# A nanobody against a DUF4326 protein

The surface this nanobody covers is a stretch of loops and helices where lysines and arginines surround exposed aromatic rings. It belongs to a DUF4326 domain-containing protein from an unclassified Caudoviricetes virus. Every structure here, and every gain, loss or tie, is estimated by computer rather than measured.

Target: MRIGKVSDAPLAGFVDVRIDRKTIFGNKFPISLTGSRKESCDRYEAWAFSRMRKPKSKYRRRILALRQQYLAGAKLRLLCHCYPKRCHGQTIRKLIMGAS

Starting nanobody: QVQLVESGGGLVQAGGSLRLSCAASGYTGSIDMMGWFRQAPGKEREGVAAMHFGLGITLYADSVKGRFTISRDKGKNTVYLQMDSLKPEDTATYYCAADDDNDPTDELYQWGQGTQVTVSS

A model of the two together, with the target as the first chain:
């Protein structure tokens, strides 16, 4: 599983998943509100894990749908604006790969 | 779906105060965040203040800390932005945002229509 930029051209054999603010996977803890990249990522991870514990959350359903694609052999590429810098895409990758 | 209605914008002199409100209606039980963003002409929309209910935290942009206060009515899905010590740099359209777990789209936020805040010197 890879992380890339929203501006990247399509990559053969990969399924692109946008994780920017145009989608449910956007970062709800932007640096402008948290003061640092570390705090932004840490708060997003805490929030995302809390959503995974809620059986009826849309976020959980969408992560689990991607996990099923990944387990079925899909090559996923998560697209954000901040790659290669640390971003919330690292949390999403963990959740798709089965971290709890 | 959640619908958001902002009010309280207007024209005010520098050093003055305004109180914005945002009322959420519809299927509101799935809201986990309500907050305020702003956009000045020619600039990107930026976060101002947010309440994240599930984590129990409140966040403020550095440029507004100590001057703006976000608050929530108990038992209602209404948030307020008390804006004190206003500066001309605060001039923008202010948008209420909420997440909505029941929204059939994959949109991150539902948005209000915006309310204009103009701070004259």
């Amino acid at each position: 599983m890879r992380i890339g930029k929203v501006s990247d051209a399509p990559l053969a054999g990969f399924v692109d998943v946008r994780i920017d603010r145009k989608t449910i996977f956007g970062n709800k803890f932007p640096i402008s509100l948290t003061g640092s990249r570390k705090e932004s990522c840490d708060r997003y991870e805490a929030w995302a894990f809390s959503r995974m514990r809620k059986p009826k959350s849309k976020y959980r359903r969408r992560i689990l749908a991607l996990r099923q694609q990944y387990l079925a052999g899909a090559k996923l590429r998560l697209l954000c604006h901040c790659y290669p810098k640390r971003c919330h895409g690292q949390t999403i990758r963990k959740l798709i790969m089965g971290a709890s | 779906q959640v619908q958001l209605v902002e009010s309280g914008g207007g024209l005010v002199q520098a050093g003055g105060s305004l109180r914005l409100s945002c009322a959420a209606s519809g299927y509101t039980g799935s809201i986990d965040m309500m907050g305020w963003f702003r956009q000045a002409p020619g600039k990107e929309r930026e976060g101002v203040a947010a309440m994240h209910f599930g984590l129990g935290i409140t966040l403020y942009a550095d440029s507004v800390k100590g001057r703006f206060t976000i608050s929530r009515d108990k038992g209602k899905n209404t948030v307020y932005l008390q804006m004190d010590s206003l500066k001309p740099e605060d001039t923008a359209t202010y948008y209420c945002a909420a997440d909505d777990d029941n929204d059939p789209t994959d949109e991150l936020y539902q948005w209000g229509q915006g309310t204009q805040v103009t701070v004259s010197s």

Numbering runs sequentially along each chain, without an antibody scheme. Every swap is in the binder, and each design is built on the current lead, the best so far, which only a better design replaces.

## Around the target's rings and basic loops

Is Leu55Tyr likely to make the binder stickier? No, binding is likely unchanged. In the binder's CDR2 loop, leucine lies against the target's Phe29, Ala46 and Trp47. Tyrosine meets the same three, so its larger ring finds no new partner.

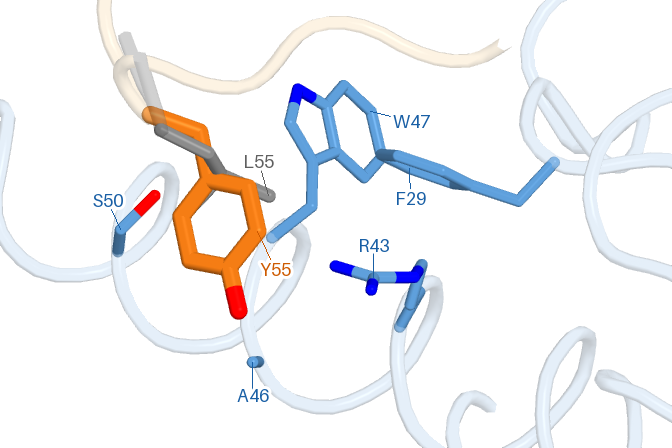
Leu55Tyr near the target's Phe29, Ala46 and Trp47, with the old side chain gray, the new one orange and target residues blue. The close-ups each come from a single predicted structure, whose polar contacts are dashed; the text counts only contacts that most of the models share.

Does Leu55Ile + Asp100Asn + Asp106Asn give the target a stronger partner? No, a weaker one is predicted. Ile55 loses steady contact, while position 100 in CDR3 only grazes the target's Lys58 either way. Asn106 keeps a backbone hydrogen bond with the target's Ile24 and touches Thr23, but trades the salt bridge to Arg62 for a hydrogen bond. Lost packing or lost charge could be responsible.

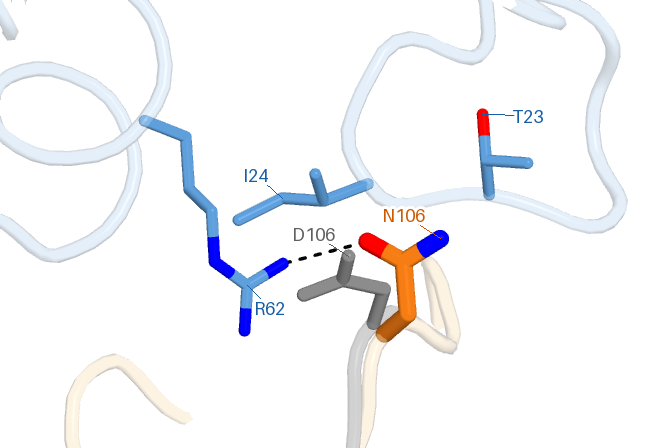
Asp106Asn with the target's Thr23, Ile24 and Arg62.

Leu108Asn: keep or toss? Either, as predicted binding is unaffected, so leucine stays. This CDR3 leucine rests on the target's Arg21, Ile24, Gly26 and Lys28. Asparagine gives up Ile24 but hydrogen-bonds to Lys28 and, backbone to backbone, to Thr23. Polar bonds may compensate for lost packing.

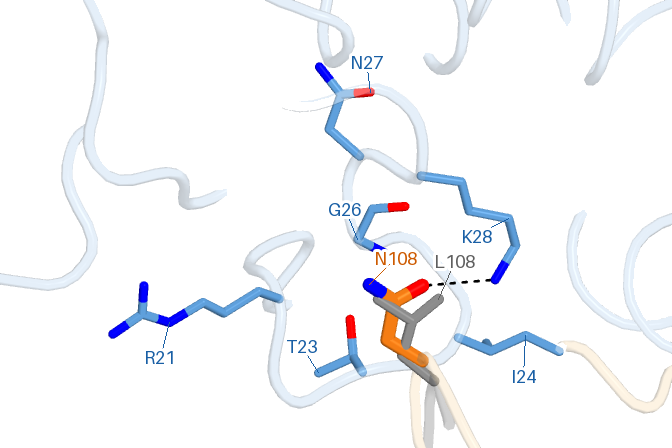
Leu108Asn beside the target's Arg21, Thr23, Ile24, Gly26 and Lys28.

Does Asp99Ser + Thr105Ile + Asp106Glu loosen the binder's hold? Yes, the modelled hold is reduced. Ser99 offers the target's Lys28 a hydrogen bond in place of a salt bridge. Position 105 loses its backbone bond to the target's Lys58, and position 106 its links to Ile24 and Arg62. Glutamate preserves the charge but not the pairing, though no single swap can be blamed.

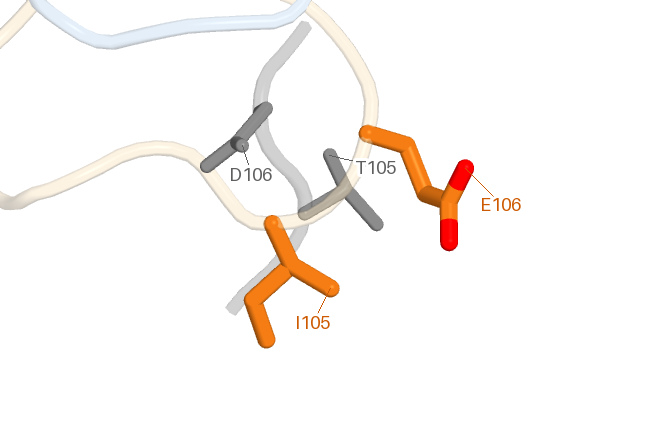
Asp106Glu + Thr105Ile, with the old binder laid onto the new pose and no target residue near enough to draw.

## CDR2 and the target's Phe29

Is His52Phe likely to make the binder stickier? Yes, likely stickier, and this design becomes the lead. Histidine touches the target's Lys28 and Phe29 and hydrogen-bonds to the Lys28 backbone. Phenylalanine forfeits that bond but keeps both neighbours, while the binder's Leu108 and Tyr109 gain hydrogen bonds with Lys28. A less polar ring plausibly suits Phe29 and the lysine's hydrocarbon stem.

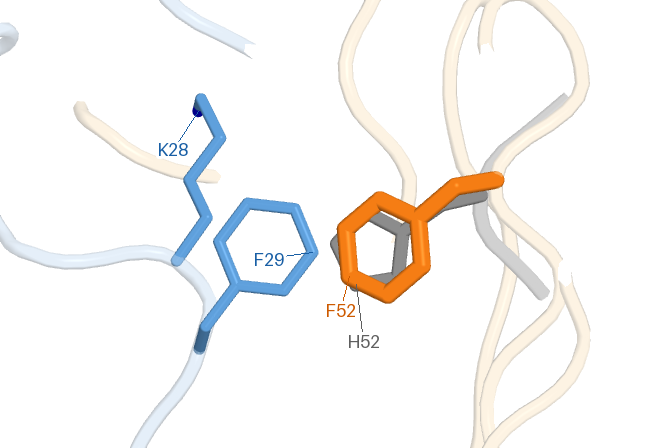
His52Phe against the target's Lys28 and Phe29.

Does Ile57Trp make a stronger partner? Yes, a stronger one is predicted, and it takes the lead with Phe52 retained. Isoleucine here reaches only the target's Arg43, whereas tryptophan spans Phe29, Arg43 and Ala46. Its broad ring probably buries more surface, and aromatic faces also pair well with arginine.

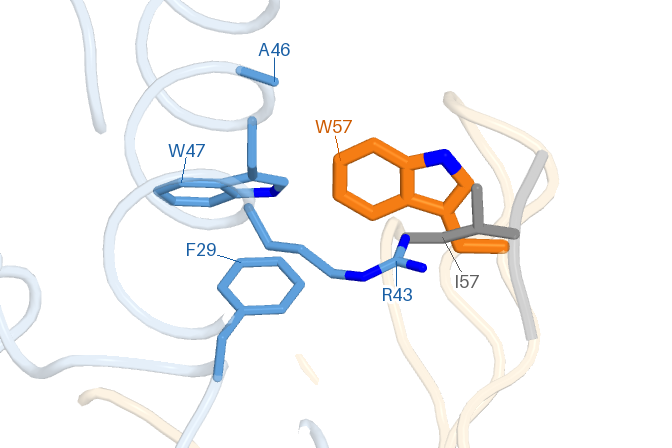
Ile57Trp among the target's Phe29, Arg43, Ala46 and Trp47.

## CDR3 beside the target's lysines

Should we keep or toss Asn102Gln? Either, since computed binding is about the same, and the lead stands. Asparagine has no steady partner, and the longer glutamine merely brushes the target's Lys56.

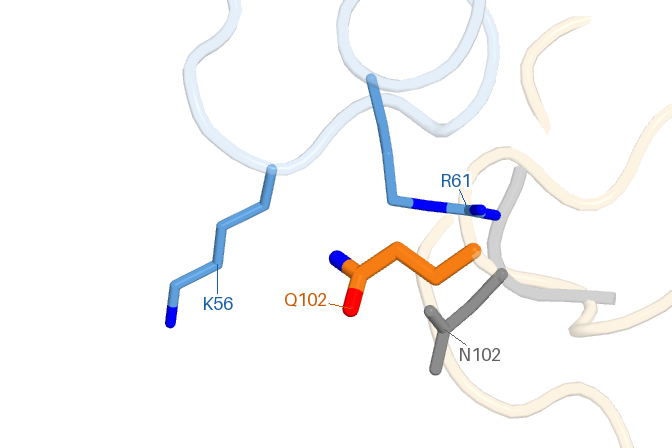
Asn102Gln near the target's Lys56 and Arg61.

Does Tyr109Phe weaken the hold? No, the predicted hold is unaffected. Both rings lie against the target's Lys28, suggesting that the hydroxyl is dispensable. Tyrosine stays.

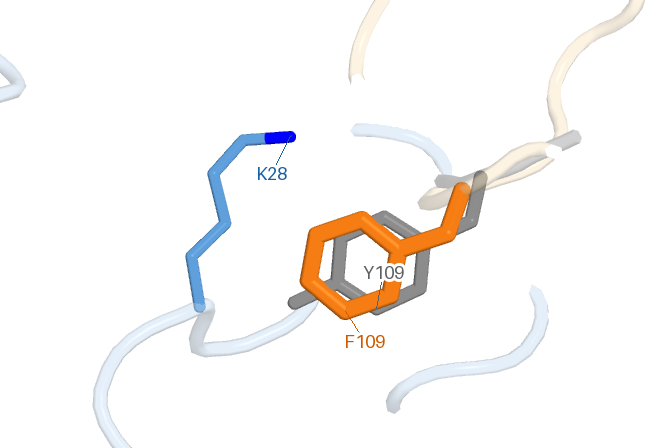
Tyr109Phe beside the target's Lys28.

Then is Tyr109Asn likely to be stickier? No, likely less sticky. The short amide makes no lasting contact, and the binder's Leu108 also leaves the target's Gly26. Together with the phenylalanine result, this suggests that Lys28 favors a ring here.

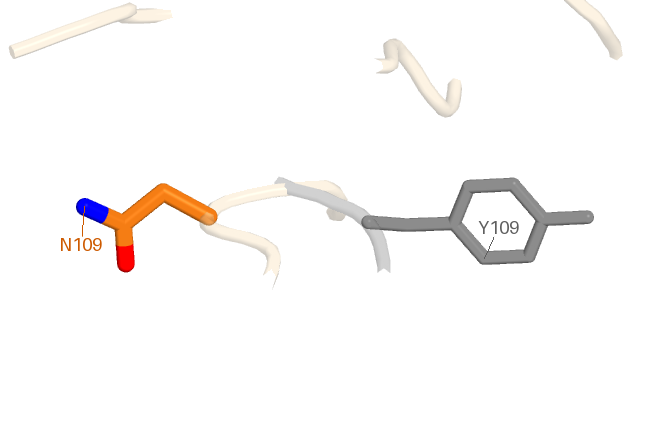
Tyr109Asn, with the old binder laid onto the new pose and no target residue within drawing range.

## The target's central patch and its borders

Would Leu59Phe give the target a stronger partner? No, an equivalent one in the model, so leucine remains. At this CDR2 position leucine touches the target's Phe29, and phenylalanine adds Leu33, Thr34 and Arg43. The contacts do not explain why this wider reach earns nothing.

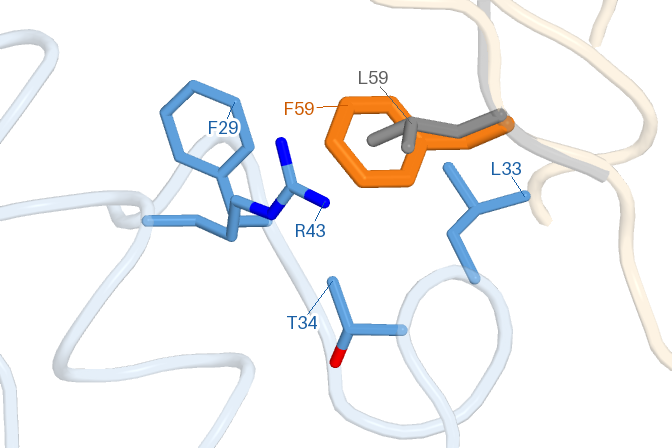
Leu59Phe with the target's Phe29, Leu33, Thr34 and Arg43.

Leu59Trp + Asp106Tyr + Leu108Gln: keep or toss? Toss, because predicted binding worsens sharply. The original residues supply packing on the target's Phe29, the salt bridge to Arg62 and cover for the Arg21 to Lys28 loop. The new design cannot be placed reliably on the target, so we can neither describe its contacts nor single out a cause.

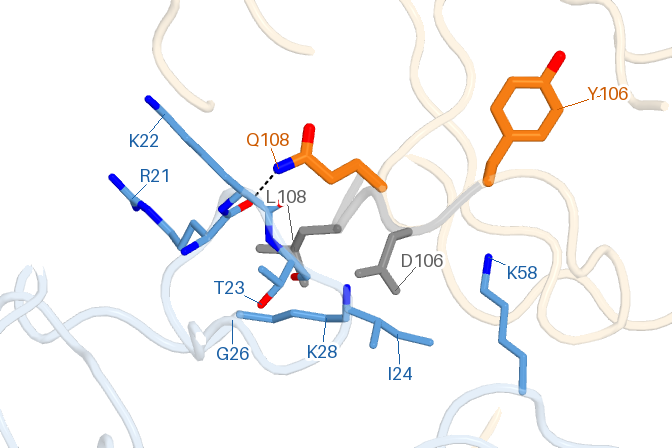
Leu108Gln + Asp106Tyr, with target residues including Arg21, Ile24, Lys28 and Lys58.

Does Trp57Leu reduce the hold? Yes, the computed hold is weaker. Leucine keeps the target's Arg43 but lets go of Phe29 and Ala46. Like the earlier isoleucine, it is hydrophobic yet apparently too small to bridge the patch.

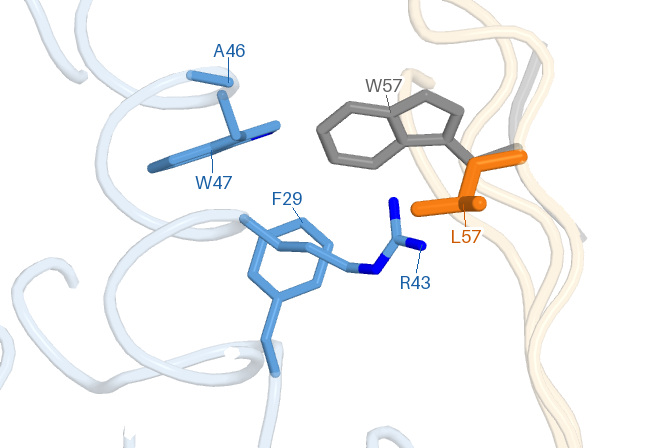
Trp57Leu near the target's Phe29, Arg43 and Ala46.

Is Phe52Pro likely to add stickiness? No, it is likely less sticky. In the current lead, phenylalanine meets the target's Lys28, Phe29 and Trp47, while proline retains only Phe29. The binder's Trp57 also loses the target's Ala46. Proline's compact ring probably underfills the site and may strain the loop.

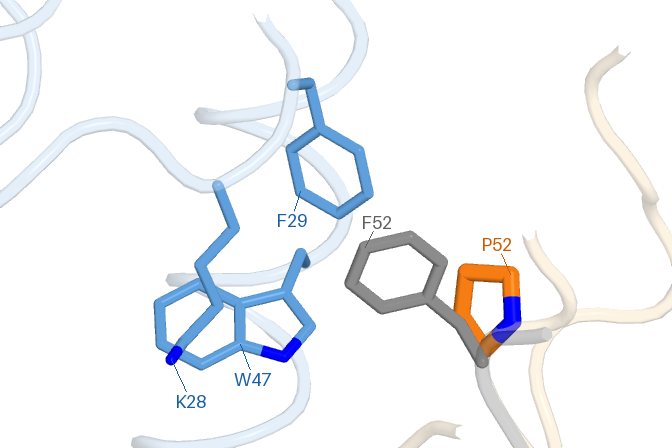
Phe52Pro with the target's Lys28, Phe29 and Trp47.

Can Phe52Asn offer a stronger partner? No, the prediction is a far weaker one. Asparagine holds none of those three target residues steadily, and the binder's Leu55 and Trp57 shed contacts too. The four residues tried here suggest that both bulk and nonpolar character matter, and asparagine has neither.

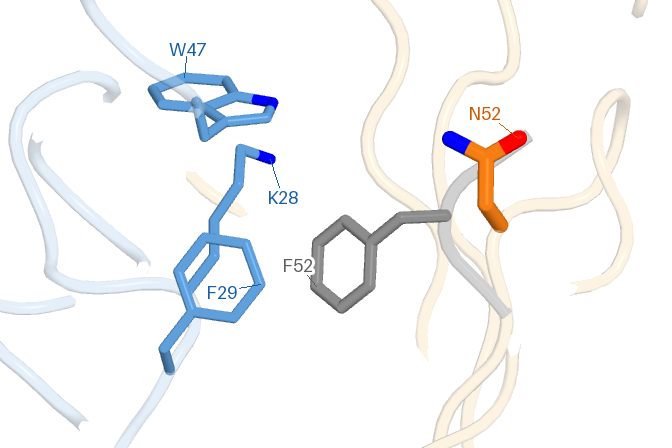
Phe52Asn near the target's Lys28, Phe29 and Trp47.

## The target's face from Ala46 to Arg61

Do we keep or toss Leu55Ile + Asn102Gln + Pro104Asp? Keep, since predicted binding improves, and all three enter the lead. Ile55 only skims the target's Trp47 and Ser50, which leucine pressed against. Positions 102 and 104 previously lacked steady partners, but Gln102 now rests on the target's Lys56 and Asp104 grazes Arg61.

Nearby, the binder's Asp103 trades a backbone bond to the target's Lys58 for a salt bridge, while Asp100 and Asp101 gain hydrogen bonds to the target's Lys58 and Ser57, respectively. Replacing proline with an acid may help CDR3 settle against this basic surface. However, Pro104Asp is never tested alone, Asn102Gln alone is neutral, and Leu55Ile also appears in a losing design, so the credit belongs to the combination.

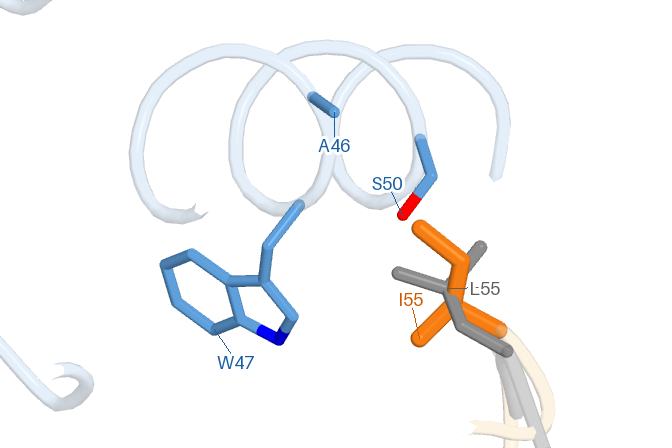
Leu55Ile beside the target's Ala46, Trp47 and Ser50.

Does Asp101Ser loosen the hold? No, the modelled hold is unaffected, and the lead is retained. Aspartate forms a salt bridge with the target's Arg51 and hydrogen bonds with Ser57 and Lys58. Serine keeps only the backbone-to-backbone bond with Lys58. The contacts leave this tolerance unexplained, although exposed salt bridges often contribute little.

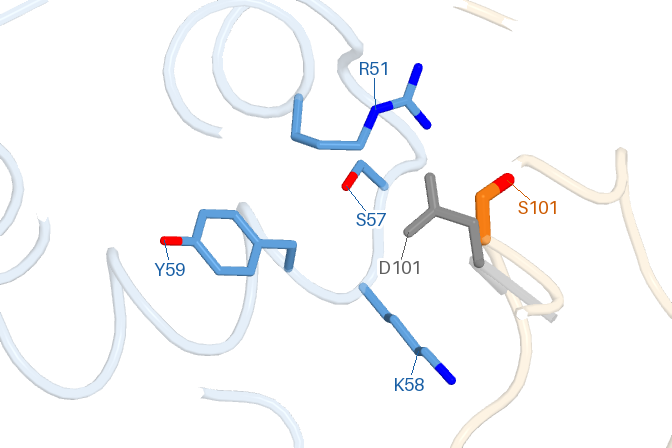
Asp101Ser with the target's Arg51, Ser57 and Lys58.

## What the target wants

The best design carries His52Phe + Leu55Ile + Ile57Trp + Asn102Gln + Pro104Asp. Its interface is confidently modelled, and it is predicted to bind far better than the starting nanobody.

Final nanobody: QVQLVESGGGLVQAGGSLRLSCAASGYTGSIDMMGWFRQAPGKEREGVAAMFFGIGWTLYADSVKGRFTISRDKGKNTVYLQMDSLKPEDTATYYCAADDDQDDTDELYQWGQGTQVTVSS

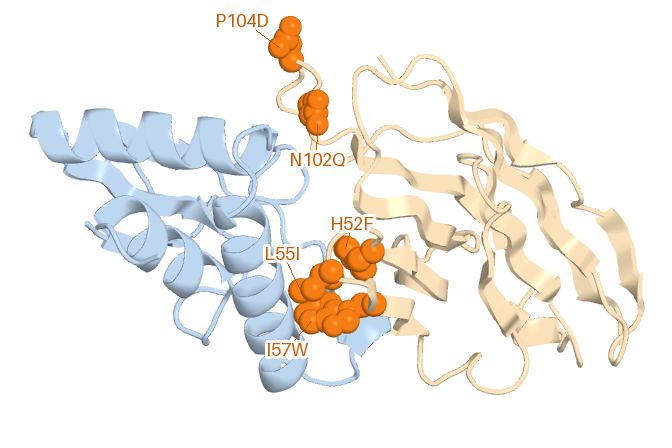
The final complex, with the target pale blue, the binder pale orange and side chains that differ from the start as orange spheres.

The predictions favor aromatic bulk around the target's Lys28 and Phe29. In the binder, that means phenylalanine at 52, tryptophan at 57 reaching to the target's Arg43 and Ala46, and tyrosine or phenylalanine at 109. They also favor an acidic CDR3, with Asp99, Asp103 and Asp106 pairing with the target's Lys28, Lys58 and Arg62, respectively, though none of these bridges is tested in isolation.

Binder positions 55, 59, 101, 102 and 108 each tolerate a single swap, so extra contacts there promise little by themselves. The predictions argue against shrinking the rings at 52, 57 and 109, especially to a small polar residue at 52. They also counsel caution at Asp106, since every combination that replaces it fares worse.